The starting design is a 120-residue nanobody directed against a DUF2513 domain-containing protein from Bradyrhizobium, and it has no well-defined position on that target. Nothing here has been measured: the structures and the effects on binding all come from computational prediction.

Target sequence: MKRNLDLIRRMMQALEQNSDLNGRSSHSCYASELFELPDHSDDELAYNLMQILDEGWLEGEYVEVSGNFIVKRLTADGHDFIDSTKDPDRWEKAKSMAKTASGESLRFVLEAAKGLARAELAKWMGGMLP

Starting nanobody: EVQLVESGGGLVQAGGSLRLSCAASGFTVSDYIVYWYRQAPGKEREWVAAITKSGEIGYADSVKGRFTISRDNSKNTVYLQMNSLKPEDTAVYYCNVIVRFDDGFPERYWGQGTQVTVSS

Modelled complex:
């Protein structure tokens, strides 16, 4: 099963809105309980959630024997991903850059998004200076 | 006790239609996401359609435009209307739900399935 970058972005945004993921307790759940995304099977959600865990963006683990997850909270790196990819135009540009350079590396998409954000800031700063 | 009972399967000619029912007991069908899956002989079980608590609907690409999922809360039942059936739709069709009682552990439930056979 392939990673779905657009799905991962949507899943990360949904995790930020989940007030139960506050780090005070662990939550045992299936992926489909965490995300109400009817266009994606529980299997696809679970696979992409494993990618999110592998990146260290969400504190938790996959329980192979039962096929469920134990999750606690988004990490600082997870919030950085959300913040860097919030702008849809930047997201699309970052995906395009990553596809050209490395296929669809999740880490590379994040670094491309950060670079685009820094470039836009530099333009703004340059426009303000005499 | 949670139970899911599929019905409405049968033998139909290609291009025909069938309506499957998933009768639920032991939980309220509108409180959970309900899935339809199918399994053809010698193949892995594949996702077909889903309906969420709020009534949002999703389909696998292979059935989009031909199948329609719906829910009747008064009968605690989920339906799958299958139109323009093809021989490759031949499978046992299952409904599936993950139910959590109170703050308890979530559990996945499957029905026994209903056979759909599409002849050419």

Residues are numbered sequentially along each chain, without an antibody numbering scheme. All mutations are in the nanobody, and each mutant is built from, and compared with, the best design so far, called the incumbent.

In the Y35L mutant, predicted recognition of the target is poorer. This CDR1 mutation keeps a hydrophobic side chain but gives up an aromatic ring and a hydroxyl group. Neither mutant nor incumbent docks reliably, so the loss cannot be traced to a contact.

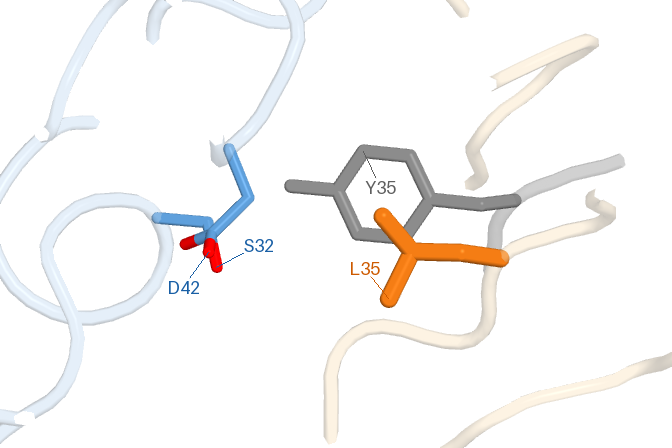
Y35L near target Ser32 and Asp42, with the old side chain in gray, the new one in orange and target residues in blue. Dashes in these pictures mark polar contacts in a single prediction; some don't hold up in repeat predictions, and the text doesn't count them.

For the mutant combining I33M and Y35L in CDR1 with F105M in CDR3, the computed affinity declines. Flexible methionines replace a branched and an aromatic side chain, and Tyr35 is again removed. The binding mode remains undefined, and the starting design stays.

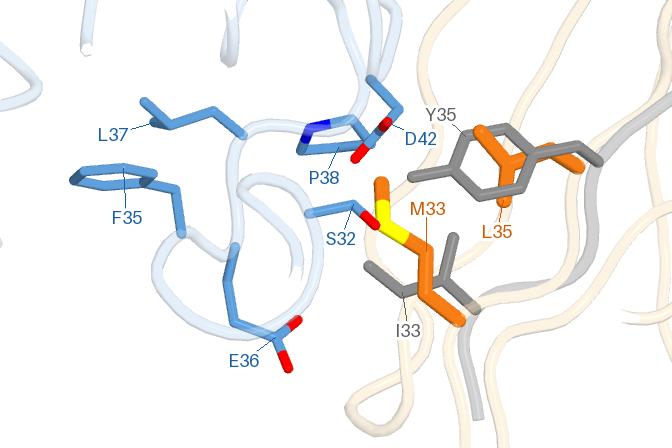
I33M and Y35L with target Ser32, Phe35 to Pro38, and Asp42.

Between the incumbent and the mutant carrying E56R in CDR2 with R100E and F105R in CDR3, the better predicted binder is the incumbent. Two charges are reversed and another is added, but without a dependable complex their effects cannot be assigned.

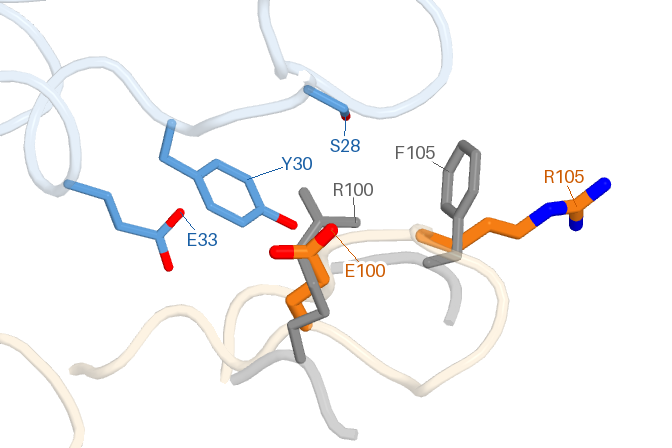
R100E and F105R near target Ser28, Tyr30 and Glu33, with the old binder laid onto the new pose.

With Y35G, F105M and P106K together, modelled recognition is poorer. The mutant loses two aromatic rings and a proline that restricts the CDR3 backbone. Added flexibility may be a cost, though the docking is still too uncertain to tell.

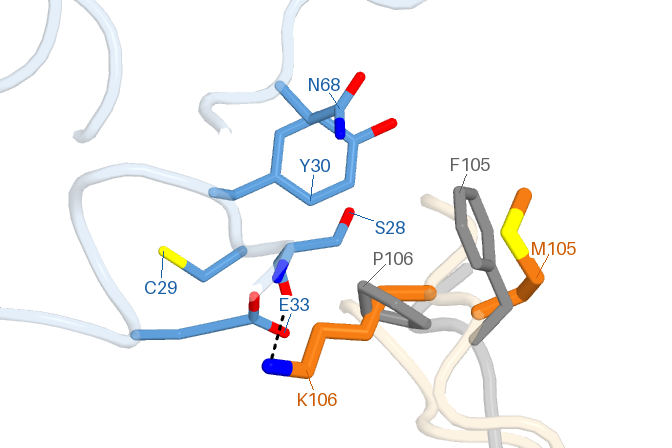
P106K and F105M with target Ser28, Cys29, Tyr30, Glu33 and Asn68.

For Y35G alone, the predicted affinity declines, again without a settled binding mode. Both leucine and glycine thus fall short as single replacements for Tyr35, which suggests that its ring, its hydroxyl or both are useful. The starting design remains the incumbent.

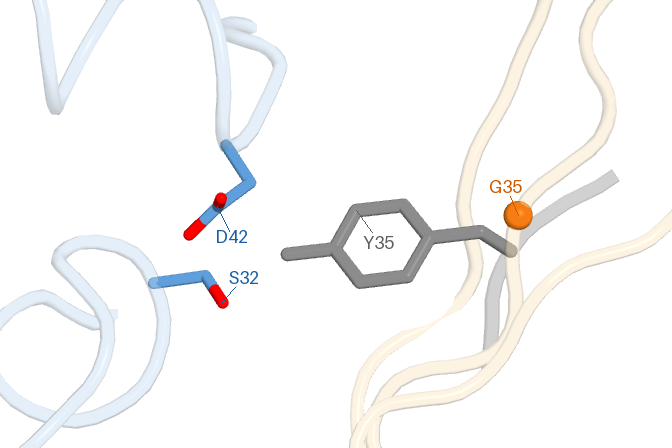
Y35G beside target Ser32 and Asp42.

Of the incumbent and the CDR2 double mutant T52L, I57T, the mutant is expected to bind better. A defined complex now emerges, with Leu52 resting against target Glu36 and Pro38, and Thr57 grazing target Pro38 and Asp39. Leucine plausibly suits the nonpolar proline ring and the methylene groups of glutamate, but the two mutations are not tested separately. Both are carried forward.

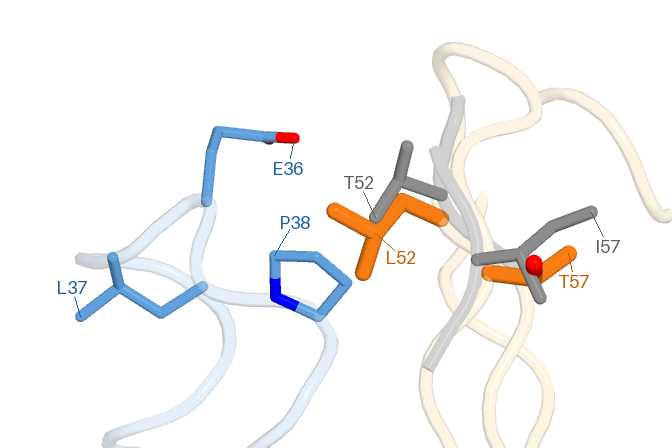
T52L and I57T with target Glu36, Leu37 and Pro38.

In the mutant with T57P and Y59V in CDR2 and R108W in CDR3, predicted recognition is far poorer. In the incumbent, Thr57 lies at the edge of the interface, the Tyr59 backbone hydrogen-bonds to target Asp39, and Arg108 forms a salt bridge with target Asp42. The mutant no longer docks reliably. Tryptophan cannot replace the charge pair, and proline may distort CDR2, so more than one cause is possible.

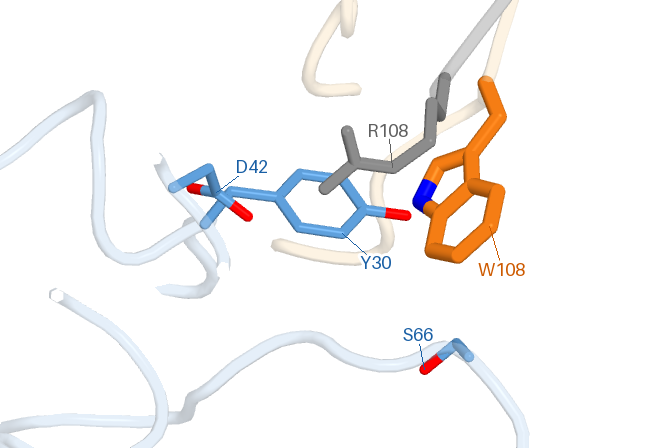
R108W near target Tyr30, Asp42 and Ser66, with the mutant laid onto the earlier design's pose.

For the A50S mutant, the computed affinity improves. This CDR2 residue makes only glancing contact with target Pro38, whether it is alanine or serine. The added hydroxyl has no evident partner, so the contacts leave the gain unexplained. Ser50 joins the incumbent.

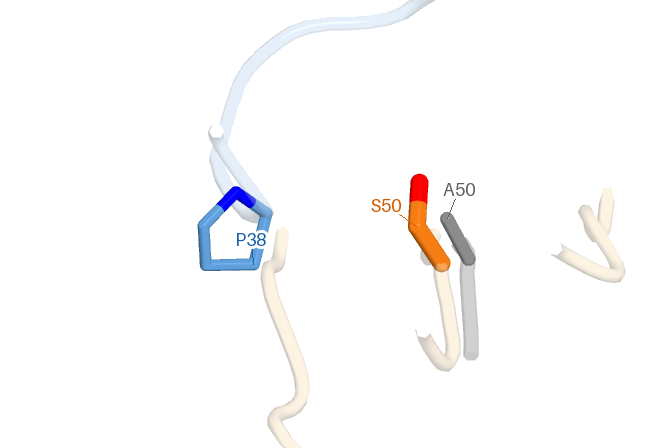
A50S beside target Pro38.

Of the incumbent and the V99L mutant, the better predicted binder is the incumbent. Neither valine nor leucine at this CDR3 position makes lasting contact with the target. Framework Lys64 even gains a salt bridge to target Asp39, showing that a new contact need not mean a better design. The cause of the loss is unclear.

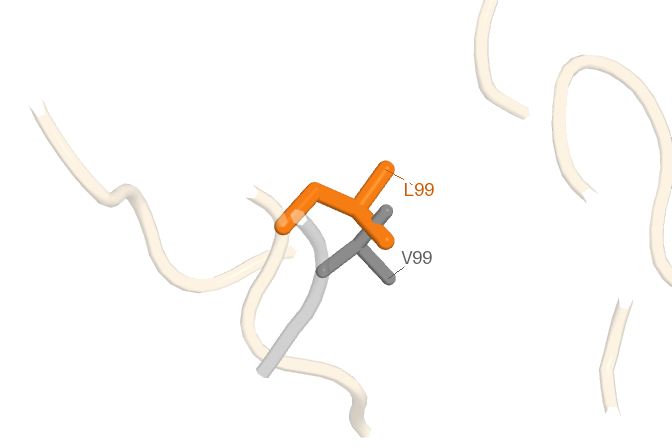
V99L, with no target residue close enough to be drawn.

With S50R and R100Y together, modelled recognition is far poorer. The incumbent's Arg100 forms a salt bridge with target Glu33 and a hydrogen bond to the backbone of target Ser28, whereas the mutant has no dependable binding mode. Tyrosine lacks the positive charge, and an arginine at position 50 may be too large to lie beside target Pro38. Either could be responsible.

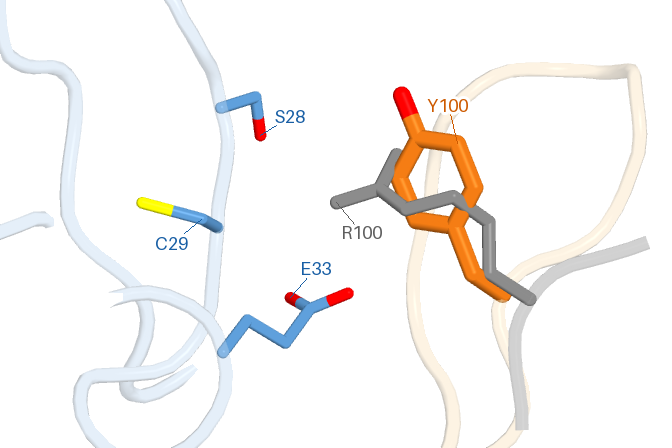
R100Y near target Ser28, Cys29 and Glu33, with the mutant laid onto the earlier design's pose.

For the Y35H mutant, the predicted affinity declines sharply. Tyr35 hydrogen-bonds to target Ser32 in the incumbent, and with histidine the complex becomes ill-defined. Histidine is also aromatic and able to form hydrogen bonds, but it is shorter. Taken with the leucine and glycine mutants, this suggests that the site needs both the reach and the polar tip of tyrosine.

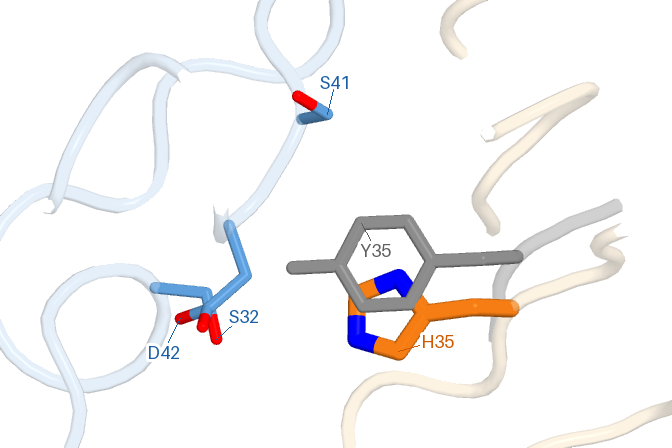
Y35H with target Ser32, Ser41 and Asp42.

Between the incumbent and the mutant carrying V29I and Y32K in CDR1 with E56G in CDR2, the mutant is expected to bind better. Nanobody positions 29 and 32 have no persistent target contact before or after. Glu56 lies against target Pro38, while its glycine replacement only brushes Glu36 and Pro38. Nearby, nanobody Ile33 gains contact with target Glu33, Lys53 forms a salt bridge to that same glutamate, and Ser54 hydrogen-bonds to target Glu36. Removing a negative charge and adding a positive one may ease the approach to this acidic surface, although no single mutation can be credited. All three are kept.

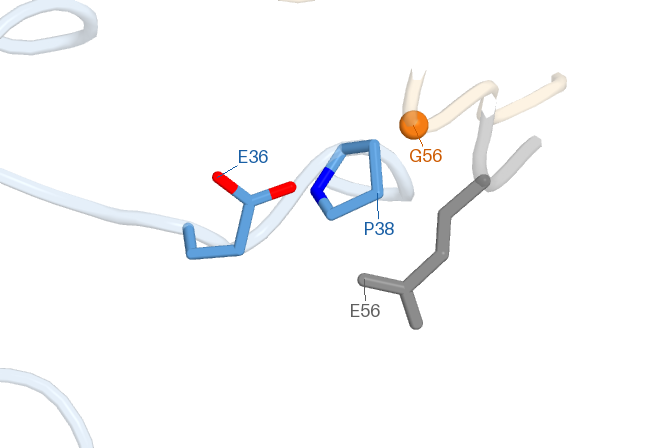
E56G with target Glu36 and Pro38.

In the CDR2 triple mutant S50N, S54T, Y59I, predicted recognition is far poorer. Two of the changes look favorable locally: Asn50 hydrogen-bonds to the backbone of target Pro38, which serine merely skims, and Thr54 keeps the hydrogen bond to target Glu36 while adding close contact. Ile59, however, loses the backbone hydrogen bond to target Asp39. Framework Trp47 also parts from target Asp39 and His40, and Pro106 from target Cys29. Since isoleucine has the same backbone groups as tyrosine, the pattern suggests a shift in how the nanobody sits, which any of the three mutations might cause.

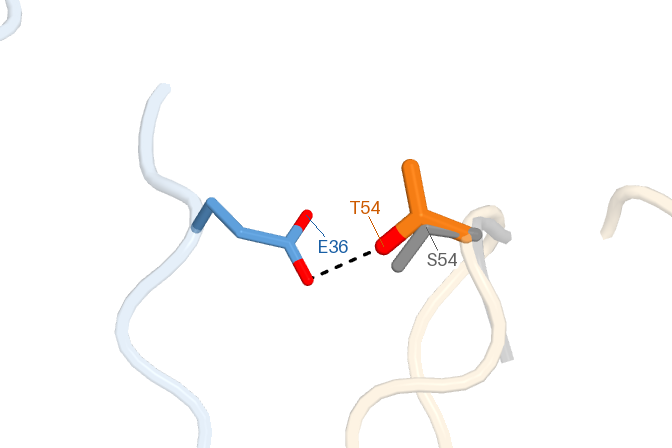
S54T beside target Glu36.

For the R100L mutant, the computed affinity declines. Leucine can form neither the salt bridge to target Glu33 nor the hydrogen bond to the Ser28 backbone, and it makes only faint contact with that serine. Further along CDR3, Phe105 leaves target Ser28, and Pro106 trades target Ser28 and Cys29 for Asn68. This single mutation suggests that Arg100 helps hold the loop in place, consistent with the losses in the mutants containing glutamate or tyrosine here. The arginine stays.

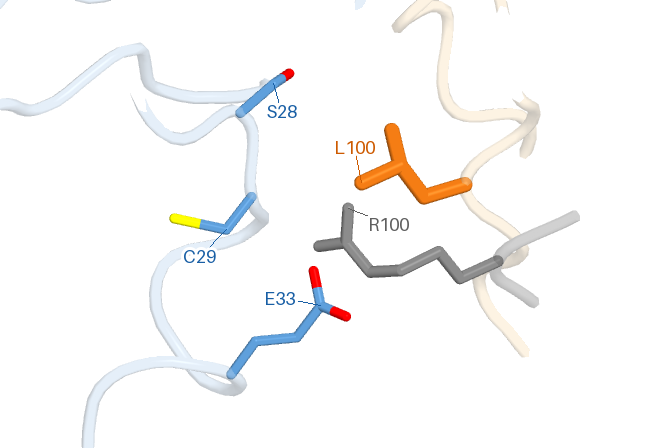
R100L with target Ser28, Cys29 and Glu33.

Of the incumbent and the mutant combining I33S, V99L and F105R, the better predicted binder is the mutant. Nanobody Ile33 lies against target Ser32 and Glu33, and Phe105 against target Ser28, yet their replacements make no steady contact, and position 99 still makes none. Tyr35 shifts its packing from target Asp42 to Ser32, and Lys53 loses its salt bridge to target Glu33. These contacts do not account for the gain, though the added positive charge might help at a distance. V99L and F105R each appear in an earlier, poorer mutant, so a mutation's result in one setting does not settle its value in another. All three mutations are retained.

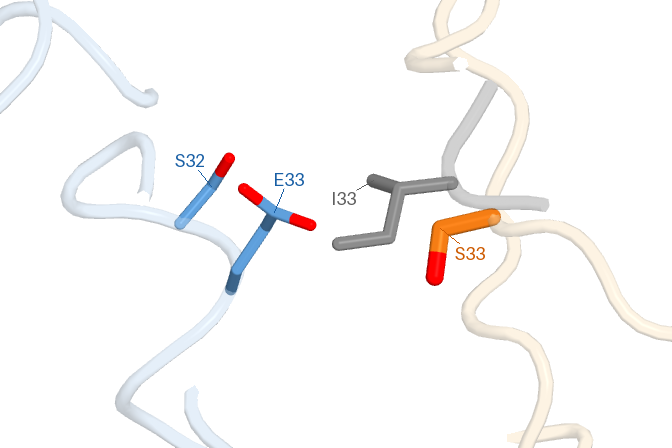
I33S with target Ser32 and Glu33.

This mutant is the best design overall. It differs from the start by V29I, Y32K, I33S, A50S, T52L, E56G, I57T, V99L and F105R, and is predicted to bind far better, with moderate confidence in the modelled interface.

Final nanobody: EVQLVESGGGLVQAGGSLRLSCAASGFTISDKSVYWYRQAPGKEREWVASILKSGGTGYADSVKGRFTISRDNSKNTVYLQMNSLKPEDTAVYYCNVILRFDDGRPERYWGQGTQVTVSS

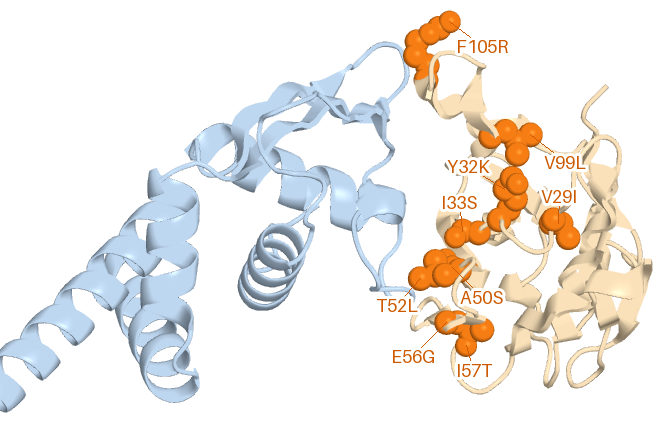
The final complex, with the target in pale blue, the nanobody in pale orange and the side chains that differ from the start as orange spheres.

Against this target, the predictions favor a binder that pairs positive side chains with the acidic residues: Arg100 with target Glu33, Arg108 with Asp42 and Lys64 with Asp39. Arg100 also holds the backbone of target Ser28 and is the only one of these tested on its own. Position 35 favors tyrosine, which both hydrogen-bonds to and lies against target Ser32.

Along the target loop from Glu36 to Ser41, the modelled interface uses a hydrophobic Leu52 against Glu36 and Pro38, a hydroxyl from Ser54 to Glu36, the Tyr59 backbone at Asp39, and the broad ring of Trp47 across Asp39, His40 and Ser41. A small serine suits nanobody position 50. In CDR3, nonpolar Ile98 and Pro106 join Arg108 against target Tyr30, with Pro106 also reaching target Ser28, Cys29 and Asn68.

The predictions argue most directly against shortening Tyr35 or removing the charge of Arg100. Larger residues at position 50 and replacements for Tyr59, Pro106 or Arg108 also warrant caution, although these appear only in combination with other mutations.